# Reading a Helical Surface: What a Coiled-Coil Protein Asks of a Small Binder

The target is a coiled-coil domain-containing protein from bacteria, and the sequence below may be only one domain of it. The binder is a minibinder of 91 residues. Every structure here is a computed model, and every statement about binding is a prediction drawn from how the modeled interface scores, not a measurement.

Target sequence: MSDRDVYVEKMKAKLDEWNADIDKLQAQAKAAEADAKANNEKQLAEMRTQRDEAQAKLKEAQNASDAAWDDMRKGMENAWDNISTSFKSAMRRFQ

Starting binder: RRRRRRRRRDEEEEDEEEIEELEEVEDELKRGLRKNQEVKEETLRRLKENGNDDDDLVSFFLEFLKFLNKLLQFQLQQVRALIEKKRRALS

Predicted complex (target, then binder):
């Protein structure tokens, strides 16, 4: 398995984890007041659509060169690290 | 009735502490959004400079970032609503 194949599999795993993250956000949003509930459900549905779009784009991107994937990997890892810190703090607060 | 007022004062102090904690989370989420914008700009610049800006790869990267930003923005919205609710309870 090439280095690119490893990165692609890591991204597939992250996309699969997104459904669990959306489920956690949905549970948090259940306590929302009724006037915010419809907007929250719309945003959660949009996140599920966004996950599907990202997954479709990942399939198209698999043929990019190893060098291109390595460059992009750094940006994706940095973005995920930013999210992991901030998102985990928020999730712990609402648990 | 005196007992209820003392407990309400204690609850107000707990609410004030919770607001401060939530404001730290709010700031952390805002920093995450700013950092993701910086990462987006830096990554796109680097891909272009290196000739690695494959159209499909860039599209995936942008969709990946959109999702991450939607997660943070949703959480930010929830945190702000809770802060406002607790502030109204104190006013």

The surface the binder covers is almost entirely helical. Its middle is greasy, with the target's Met11, Trp18, Ile22, Met47, Trp69, Met72 and Met76 exposed among small alanines and glycines. Around them lie polar and charged residues: Gln50, Glu60, Asp71, Asn82 and Arg93.

Two binder helices cover this surface. The first runs along the target's Gly75, Ala79, Asn82, Ser86 and Arg93. The second places a series of phenylalanines and leucines over the greasy middle. The loop between them sits near the target's Ala64, Ala67 and Ala68.

Each candidate below changes the parent, meaning the best design so far. The starting binder is the first parent.

## 1. F67D and Q75V

What happens if Phe67, in the middle of the binder's second helix, becomes an aspartate, while Gln75, further along that helix, becomes a valine?

Prediction: the candidate is predicted to bind much more weakly, and the parent stays. Phe67 lies against the target's Trp18, Ile22, Met47 and Gln50. Asp67 has only faint contact there and no longer reaches Trp18 or Ile22. Val75 keeps Leu25 and Phe87 but loses Ala90 and a hydrogen bond to Gln28. A likely reason is that a charged side chain is a poor partner for such a greasy patch, though the two mutations were not separated.

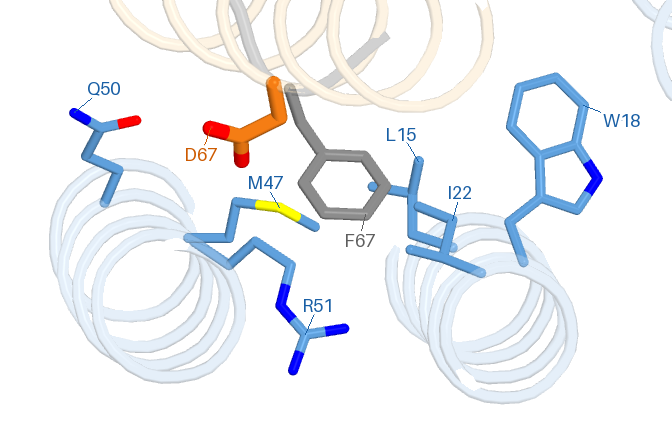
Close-up of F67D, with the old side chain in gray, the new one in orange and the target's Leu15, Trp18, Ile22, Met47, Gln50 and Arg51 in blue. Only one of the repeated predictions is pictured each time, with dashes for its possible hydrogen bonds; only those that persist from model to model count as bonds in the text.

## 2. L29M and E63A

Can the binder's Leu29, in the first helix, become methionine while Glu63, in the second, is cut back to alanine?

Prediction: this candidate is predicted to bind more tightly, so both mutations are carried forward. Met29 keeps Leu29's contacts with the target's Ser86 and Ala90. Glu63 had hydrogen bonds to Gln50, from both its backbone and its side chain, and touched Ala54. Ala63 gives up those bonds, keeps Ala54 and adds Lys57. Perhaps a small, uncharged side chain simply suits the spot beside Ala54, but the contacts alone do not explain the gain, and either mutation could be behind it.

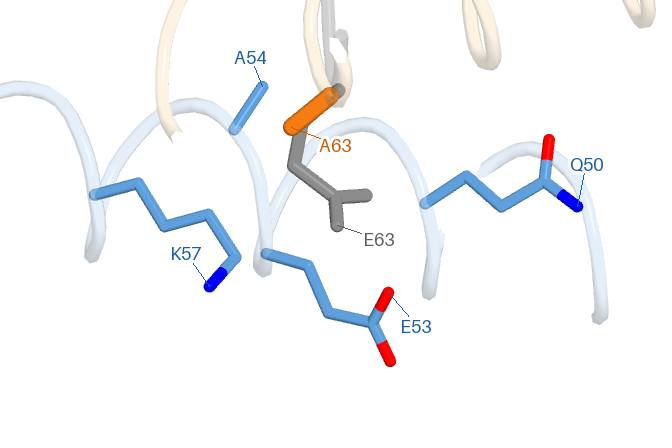
Close-up of E63A, with the target's Gln50, Glu53, Ala54 and Lys57.

## 3. R31S and G32A

Do two small changes side by side in the first helix, Arg31 to serine and Gly32 to alanine, make a difference?

Prediction: the candidate is predicted to bind about as tightly as the parent, which stays. Neither Arg31 nor Ser31 holds a steady contact with the target. Gly32 only grazes the target's Asn82 and Ile83, while Ala32 settles against Ile83. One added methyl group is a small change, which may be why so little shifts.

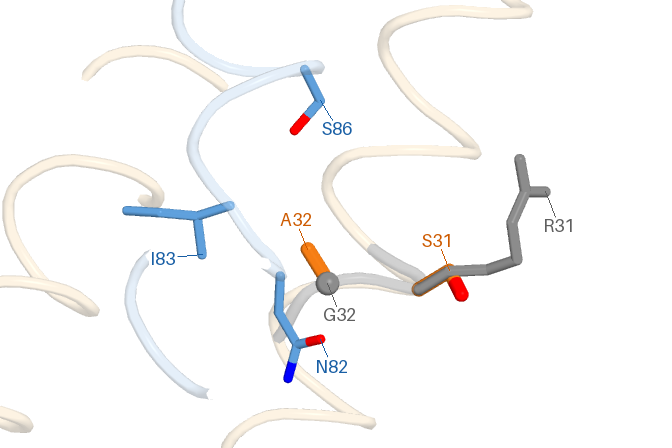
Close-up of G32A and R31S, with the target's Asn82, Ile83 and Ser86.

## 4. V25L, G32A, N52E and F64L

What if G32A returns alongside a longer side chain at Val25 in the first helix, a glutamate at Asn52 in the loop, and a leucine at Phe64 in the second helix?

Prediction: the candidate is predicted to bind more tightly, and all four mutations join the parent. Leu25 reaches the target's Ser86 as well as Ala90, and Ala32 again meets Ile83. Leu64 keeps Phe64's contacts with Met11, Trp18 and Met76 and adds Ala54. Glu52 is less obviously helpful: it gains Ala67 but loses a hydrogen bond to Asp71 and puts a second negative charge near it. The extra greasy contact may account for the gain. G32A changed little beside R31S, but the other three mutations cannot be told apart.

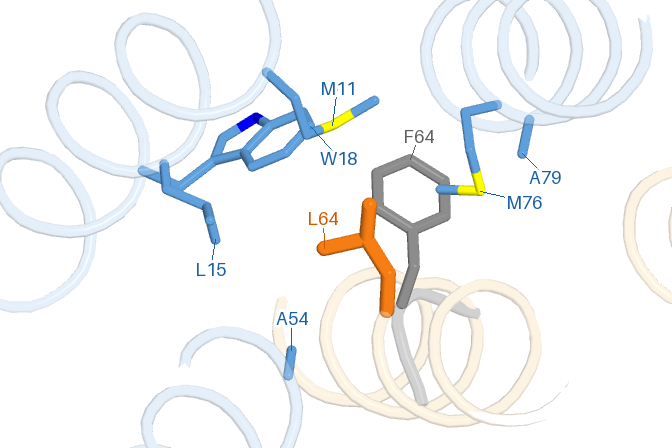
Close-up of F64L, with the target's Met11, Leu15, Trp18, Ala54, Met76 and Ala79.

## 5. F67N and F74N

Could asparagine, polar but uncharged, replace two phenylalanines of the second helix, Phe67 and Phe74?

Prediction: the candidate is predicted to bind much more weakly, and the parent stays. Phe67 touches the target's Trp18, Ile22, Met47, Gln50 and Arg51, while Phe74 covers Leu25, Asn40, Gln43, Leu44 and Met47. With asparagine at both positions, the model cannot place either side chain reliably against the target. Asparagine is smaller and polar, so it probably cannot replace the greasy contact of the two rings.

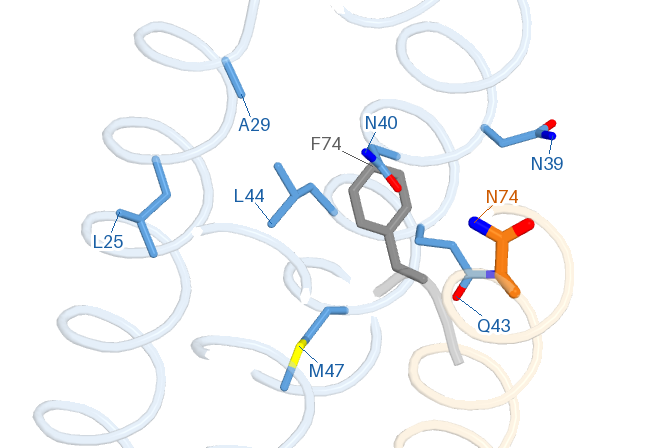
Close-up of F74N, with the target's Leu25, Ala29, Asn39, Asn40, Gln43, Leu44 and Met47.

## 6. N36L and D56I

Would greasy side chains serve better at Asn36, in the first helix, and at Asp56, near the start of the second?

Prediction: the candidate is predicted to bind much more weakly, and the parent stays. Asn36 forms hydrogen bonds with the backbone of the target's Ala79 and with Asn82. Leu36 keeps only its contact with Ala79. Ile56 still rests on Glu60 and Ala61, and it removes a negative charge that sat close to Glu60. The lost hydrogen bonds are the likelier problem, since leucine's side chain cannot form any, but the pair was tried only together.

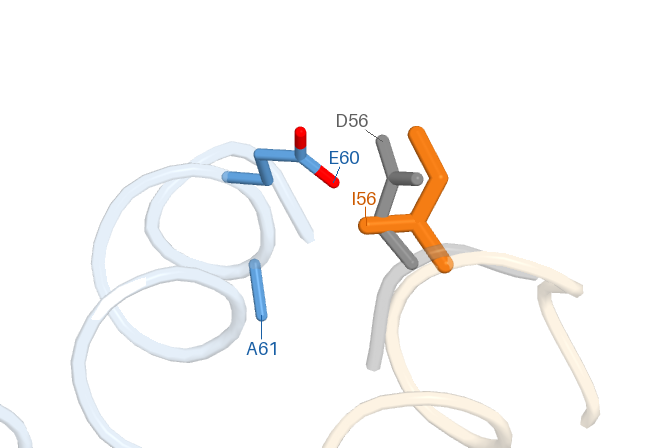
Close-up of D56I, with the target's Glu60 and Ala61.

## 7. T43V and L71F

How does the interface take a valine at Thr43, in the first helix, together with a phenylalanine at Leu71, in the second?

Prediction: the candidate is predicted to bind much more weakly, and the parent stays. Thr43 rests on the target's Gly75, whereas Val43 has only a slight contact with Met72. Leu71 touches Trp18, Met47 and Phe87. Phe71 keeps the last two and gains Leu25 and Met91, but loses Trp18. The larger ring may fit less well here, although T43V could share the blame.

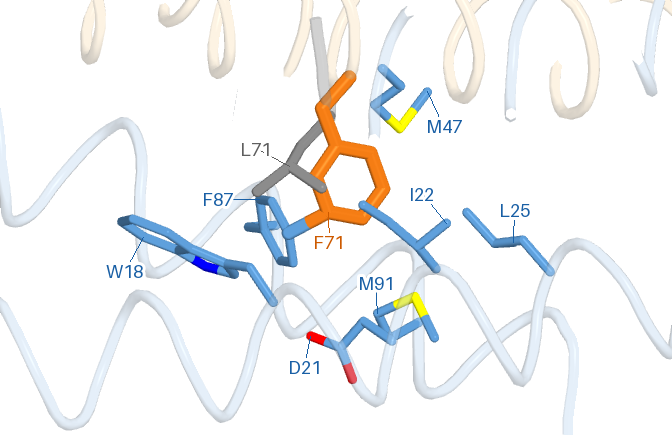
Close-up of L71F, with the target's Trp18, Asp21, Ile22, Leu25, Met47, Phe87 and Met91.

## 8. L47V, K70Y, Q77H and K85Y

What follows from trimming Leu47 in the first helix to valine, while the second helix takes tyrosine at Lys70 and Lys85 and histidine at Gln77?

Prediction: the candidate is predicted to bind more weakly, and the parent stays. Lys70 has a salt bridge with the target's Glu46, and Lys85 has one with Glu33. Tyr70 still touches Glu46 and Gln50 but loses Gln43 and Met47, and Tyr85 has no steady contact. Val47 swaps Ala68 for Asp71 and Met72, and residue 77 has little contact in either form. Losing two positive charges that face negative ones is a plausible cause.

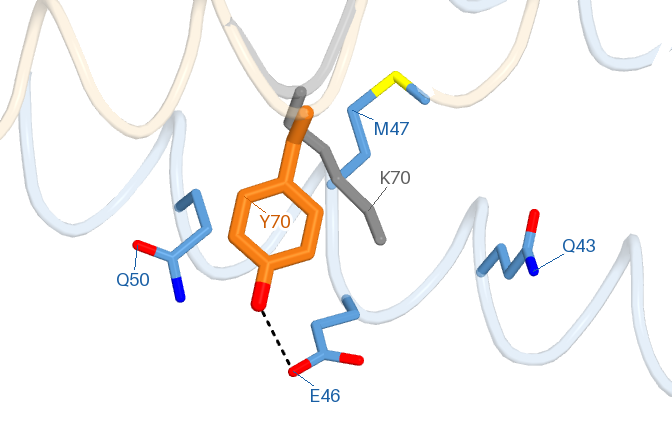
Close-up of K70Y, with the target's Gln43, Glu46, Met47 and Gln50.

## 9. L71M and Q78K

Can Leu71 become methionine, and Gln78 lysine, both in the second helix?

Prediction: the candidate is predicted to bind about as tightly as the parent, which stays. Met71 keeps all of Leu71's contacts: the target's Trp18, Met47 and Phe87. Lys78 stays against Phe94 and exchanges a hydrogen bond to Asn40 for one to Gln28. Methionine and leucine are both greasy and similar in size, which fits the small effect.

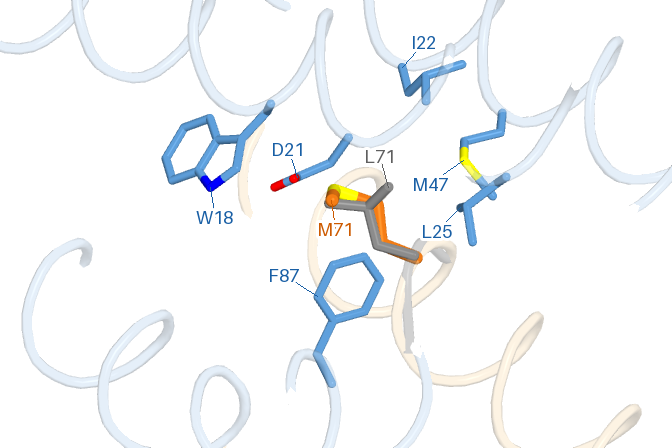
Close-up of L71M, with the target's Trp18, Asp21, Ile22, Leu25, Met47 and Phe87.

## 10. E52I, L68T, F74V and K85Y

Here the loop's Glu52 becomes isoleucine, while in the second helix Leu68 becomes threonine, Phe74 valine and Lys85 tyrosine. Does the interface hold?

Prediction: the candidate is predicted to bind much more weakly, and the parent stays. Val74 keeps the target's Leu25 and Met47 but loses Asn40, Gln43 and Leu44. Thr68 loses Met76, and Tyr85 again lacks the salt bridge with Glu33. Ile52 removes the negative charge near Asp71 and still touches Ala68. The smaller side chain at 74 probably covers too little, but four mutations came at once.

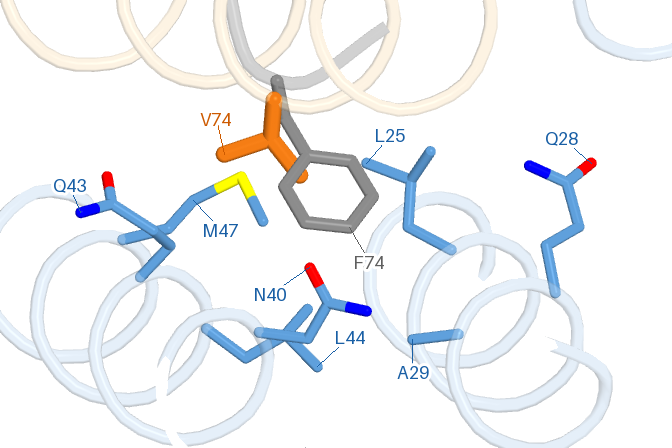
Close-up of F74V, with the target's Leu25, Gln28, Ala29, Asn40, Gln43, Leu44 and Met47.

## 11. L22R, E52D, L64I and L71E

What do new charges do at Leu22, in the first helix, and Leu71, in the second, when Glu52 is also shortened to aspartate and Leu64 becomes isoleucine?

Prediction: the candidate is predicted to bind much more weakly, and the parent stays. Leu22 touches the target's Arg93, and Arg22 holds no steady contact. Glu71 keeps Met47 but loses Trp18 and Phe87, and its charge sits near Asp21. Ile64 loses Trp18 and Ala54, while Asp52 remains close to Asp71. The likeliest trouble is like charges meeting, at Arg93 and at Asp21, though no single mutation is isolated.

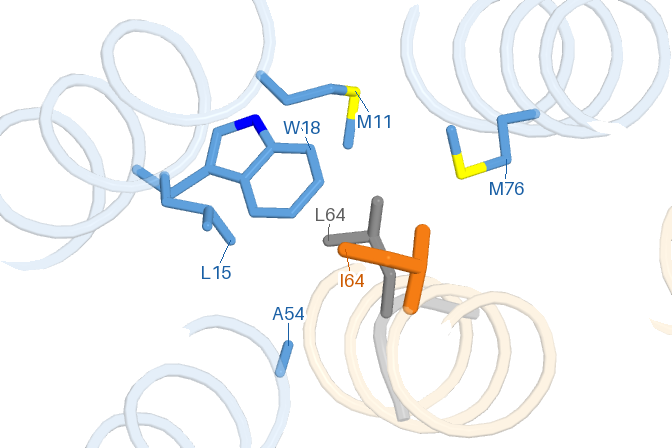
Close-up of L64I, with the target's Met11, Leu15, Trp18, Ala54 and Met76.

## 12. F61P and L82M

Can the second helix accept a proline at Phe61 and a methionine at Leu82?

Prediction: the candidate is predicted to bind much more weakly, and the parent stays. Pro61 still touches the target's Met72 and Met76, just as Phe61 does, so the contacts at that position do not explain the result. Met82 loses Leu82's contact with Phe94. Proline commonly disrupts helices, so the harm may lie in the binder's own shape.

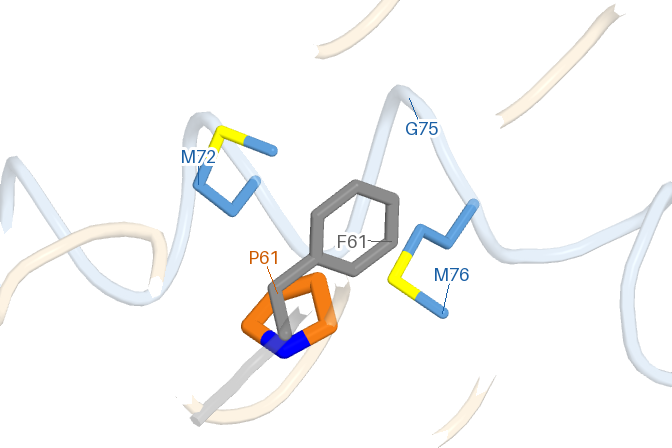
Close-up of F61P, with the target's Met72, Gly75 and Met76.

## 13. F67W and Q77N

If Phe67 stays aromatic but grows to tryptophan, and Gln77 shortens to asparagine, does the second helix still sit well?

Prediction: the candidate is predicted to bind more weakly, and the parent stays. Trp67 keeps the target's Trp18, Ile22, Gln50 and Arg51 and gains Leu15 and Asn19, but loses Met47. Asn77 gains a hydrogen bond to Gln43. With more contacts gained than lost, the list does not explain the drop. Tryptophan's extra bulk is one possibility.

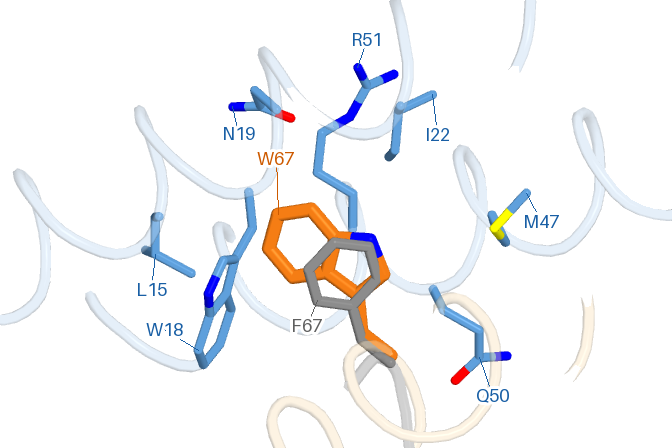
Close-up of F67W, with the target's Leu15, Trp18, Asn19, Ile22, Met47, Gln50 and Arg51.

## 14. E28W, E52A, L65I and L68W

What if tryptophans go in at Glu28, in the first helix, and Leu68, in the second, with alanine at Glu52 and isoleucine at Leu65?

Prediction: the candidate is predicted to bind much more weakly, and the parent stays. Trp28 gains a hydrogen bond to the target's Ser86 and touches Ser89. Trp68 loses Met76 but adds Ile83, Ser84 and Phe87, and Ile65 gains Trp80. Only Ala52 plainly loses ground, giving up Ala67. The new contacts give no reason for so large a drop, though two bulky side chains may be hard to fit.

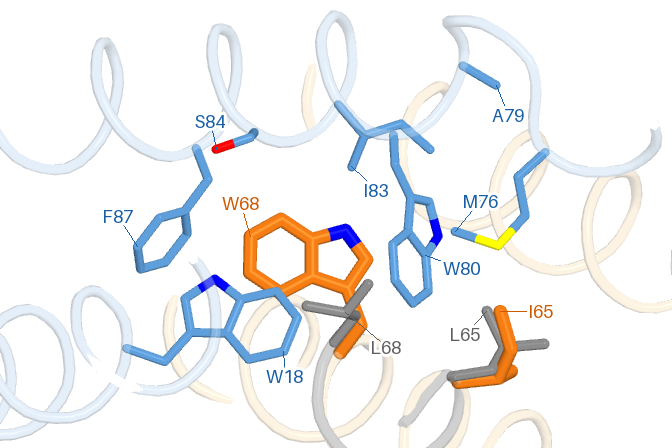
Close-up of L68W and L65I, with the target's Trp18, Met76, Ala79, Trp80, Ile83, Ser84 and Phe87.

## 15. E21N and L57F

Does the interface tolerate losing a charge at Glu21, in the first helix, along with a larger side chain at Leu57, early in the second?

Prediction: the candidate is predicted to bind much more weakly, and the parent stays. Glu21 has a salt bridge with the target's Arg93, and Asn21, being uncharged, cannot form one. Phe57 keeps Ala64, Trp69 and Met72 and gains Arg4, but loses Ala68. The missing salt bridge is a reasonable suspect, yet the larger ring at 57 may matter as much.

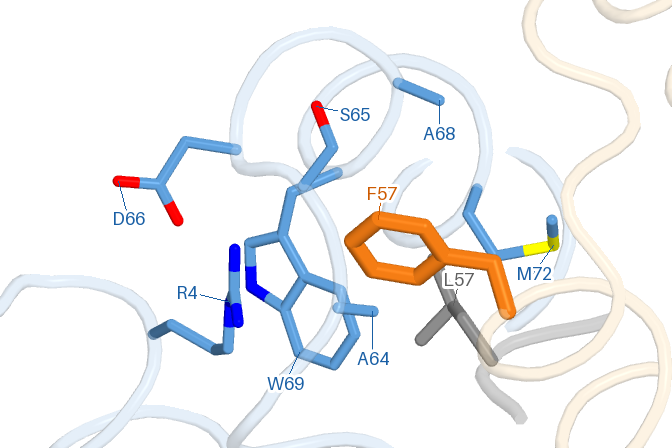
Close-up of L57F, with the target's Arg4, Ala64, Ser65, Asp66, Ala68, Trp69 and Met72.

## 16. R46K, K66G, L68N and L71M

L71M returns here, joined by lysine at Arg46 in the first helix and, in the second, glycine at Lys66 and asparagine at Leu68. How does the set fare?

Prediction: the candidate is predicted to bind more weakly, and the parent stays. Lys46 still touches the target's Asp71, and Met71 again keeps every contact of Leu71. Gly66 all but loses Gln50. Asn68 gives up Trp18, Met76 and Trp80 for Ile83 and a hydrogen bond to the backbone of Ala79. Swapping a greasy side chain for a polar one beside two tryptophans is the likeliest cost, though K66G may add to it.

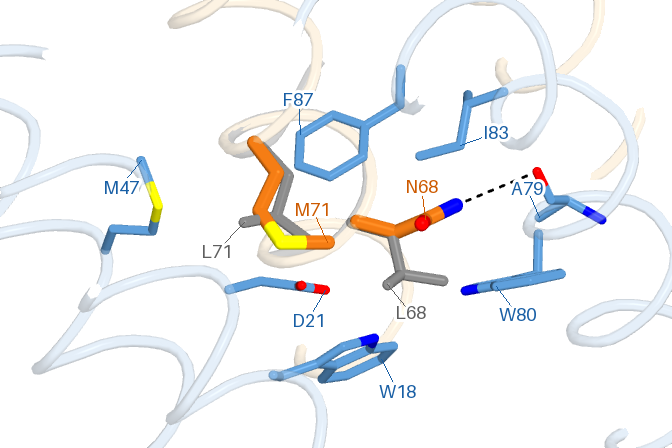
Close-up of L71M and L68N, with the target's Trp18, Asp21, Met47, Ala79, Trp80, Ile83 and Phe87.

## The best design

The best design is candidate 4. It carries V25L, L29M, G32A, N52E, E63A and F64L, and it is predicted to bind far more tightly than the starting binder.

Final binder: RRRRRRRRRDEEEEDEEEIEELEELEDEMKRALRKNQEVKEETLRRLKENGEDDDDLVSFFLALLKFLNKLLQFQLQQVRALIEKKRRALS

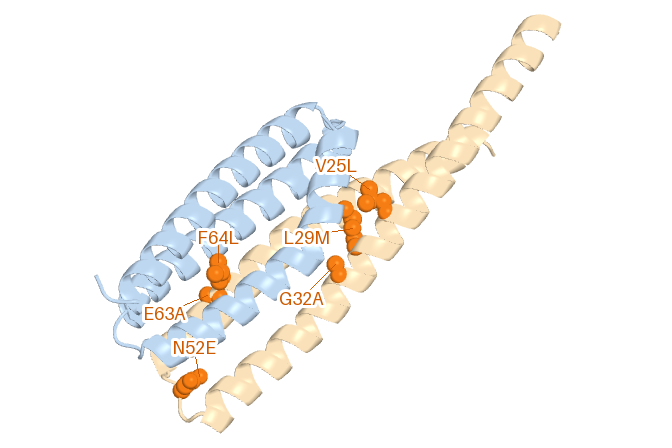
The whole final complex, with the target in pale blue, the binder in pale orange and the side chains that differ from the start as orange spheres.

## What this target wants from a binder

The predictions favor a second helix that keeps its greasy face. Position 67 calls for phenylalanine: aspartate, asparagine and tryptophan all came out weaker, tryptophan by the smaller margin. Phenylalanine also looks best at 74, where asparagine and valine both came with large losses. Leucine suits 68, since threonine, tryptophan and asparagine each appeared in weaker candidates. At 71, leucine or methionine seems to serve, while phenylalanine and glutamate came with large losses. Leucine at 64 arrived with a gain, and isoleucine there with a loss. Nearly all of these changes had company, so each is a leaning, not a proof.

Around that core, charge and polarity should match the target. The predictions favor keeping glutamate at 21 to face Arg93, lysines at 70 and 85 to face Glu46 and Glu33, and asparagine at 36 to hydrogen-bond with Ala79's backbone and Asn82. Small or slim greasy side chains look welcome at 25, 32 and 63, though alanine at 32 seems to add little by itself.

Some things are best avoided: charged or small polar side chains over the greasy middle, a positive charge at 22 beside Arg93, and proline within the second helix. Extra bulk is also risky, because larger aromatic side chains at 57, 67, 68 and 71 all came with losses, even where they gained contacts. Position 52 remains open. Glutamate there came with a gain despite lying near Asp71, and no candidate tested it alone.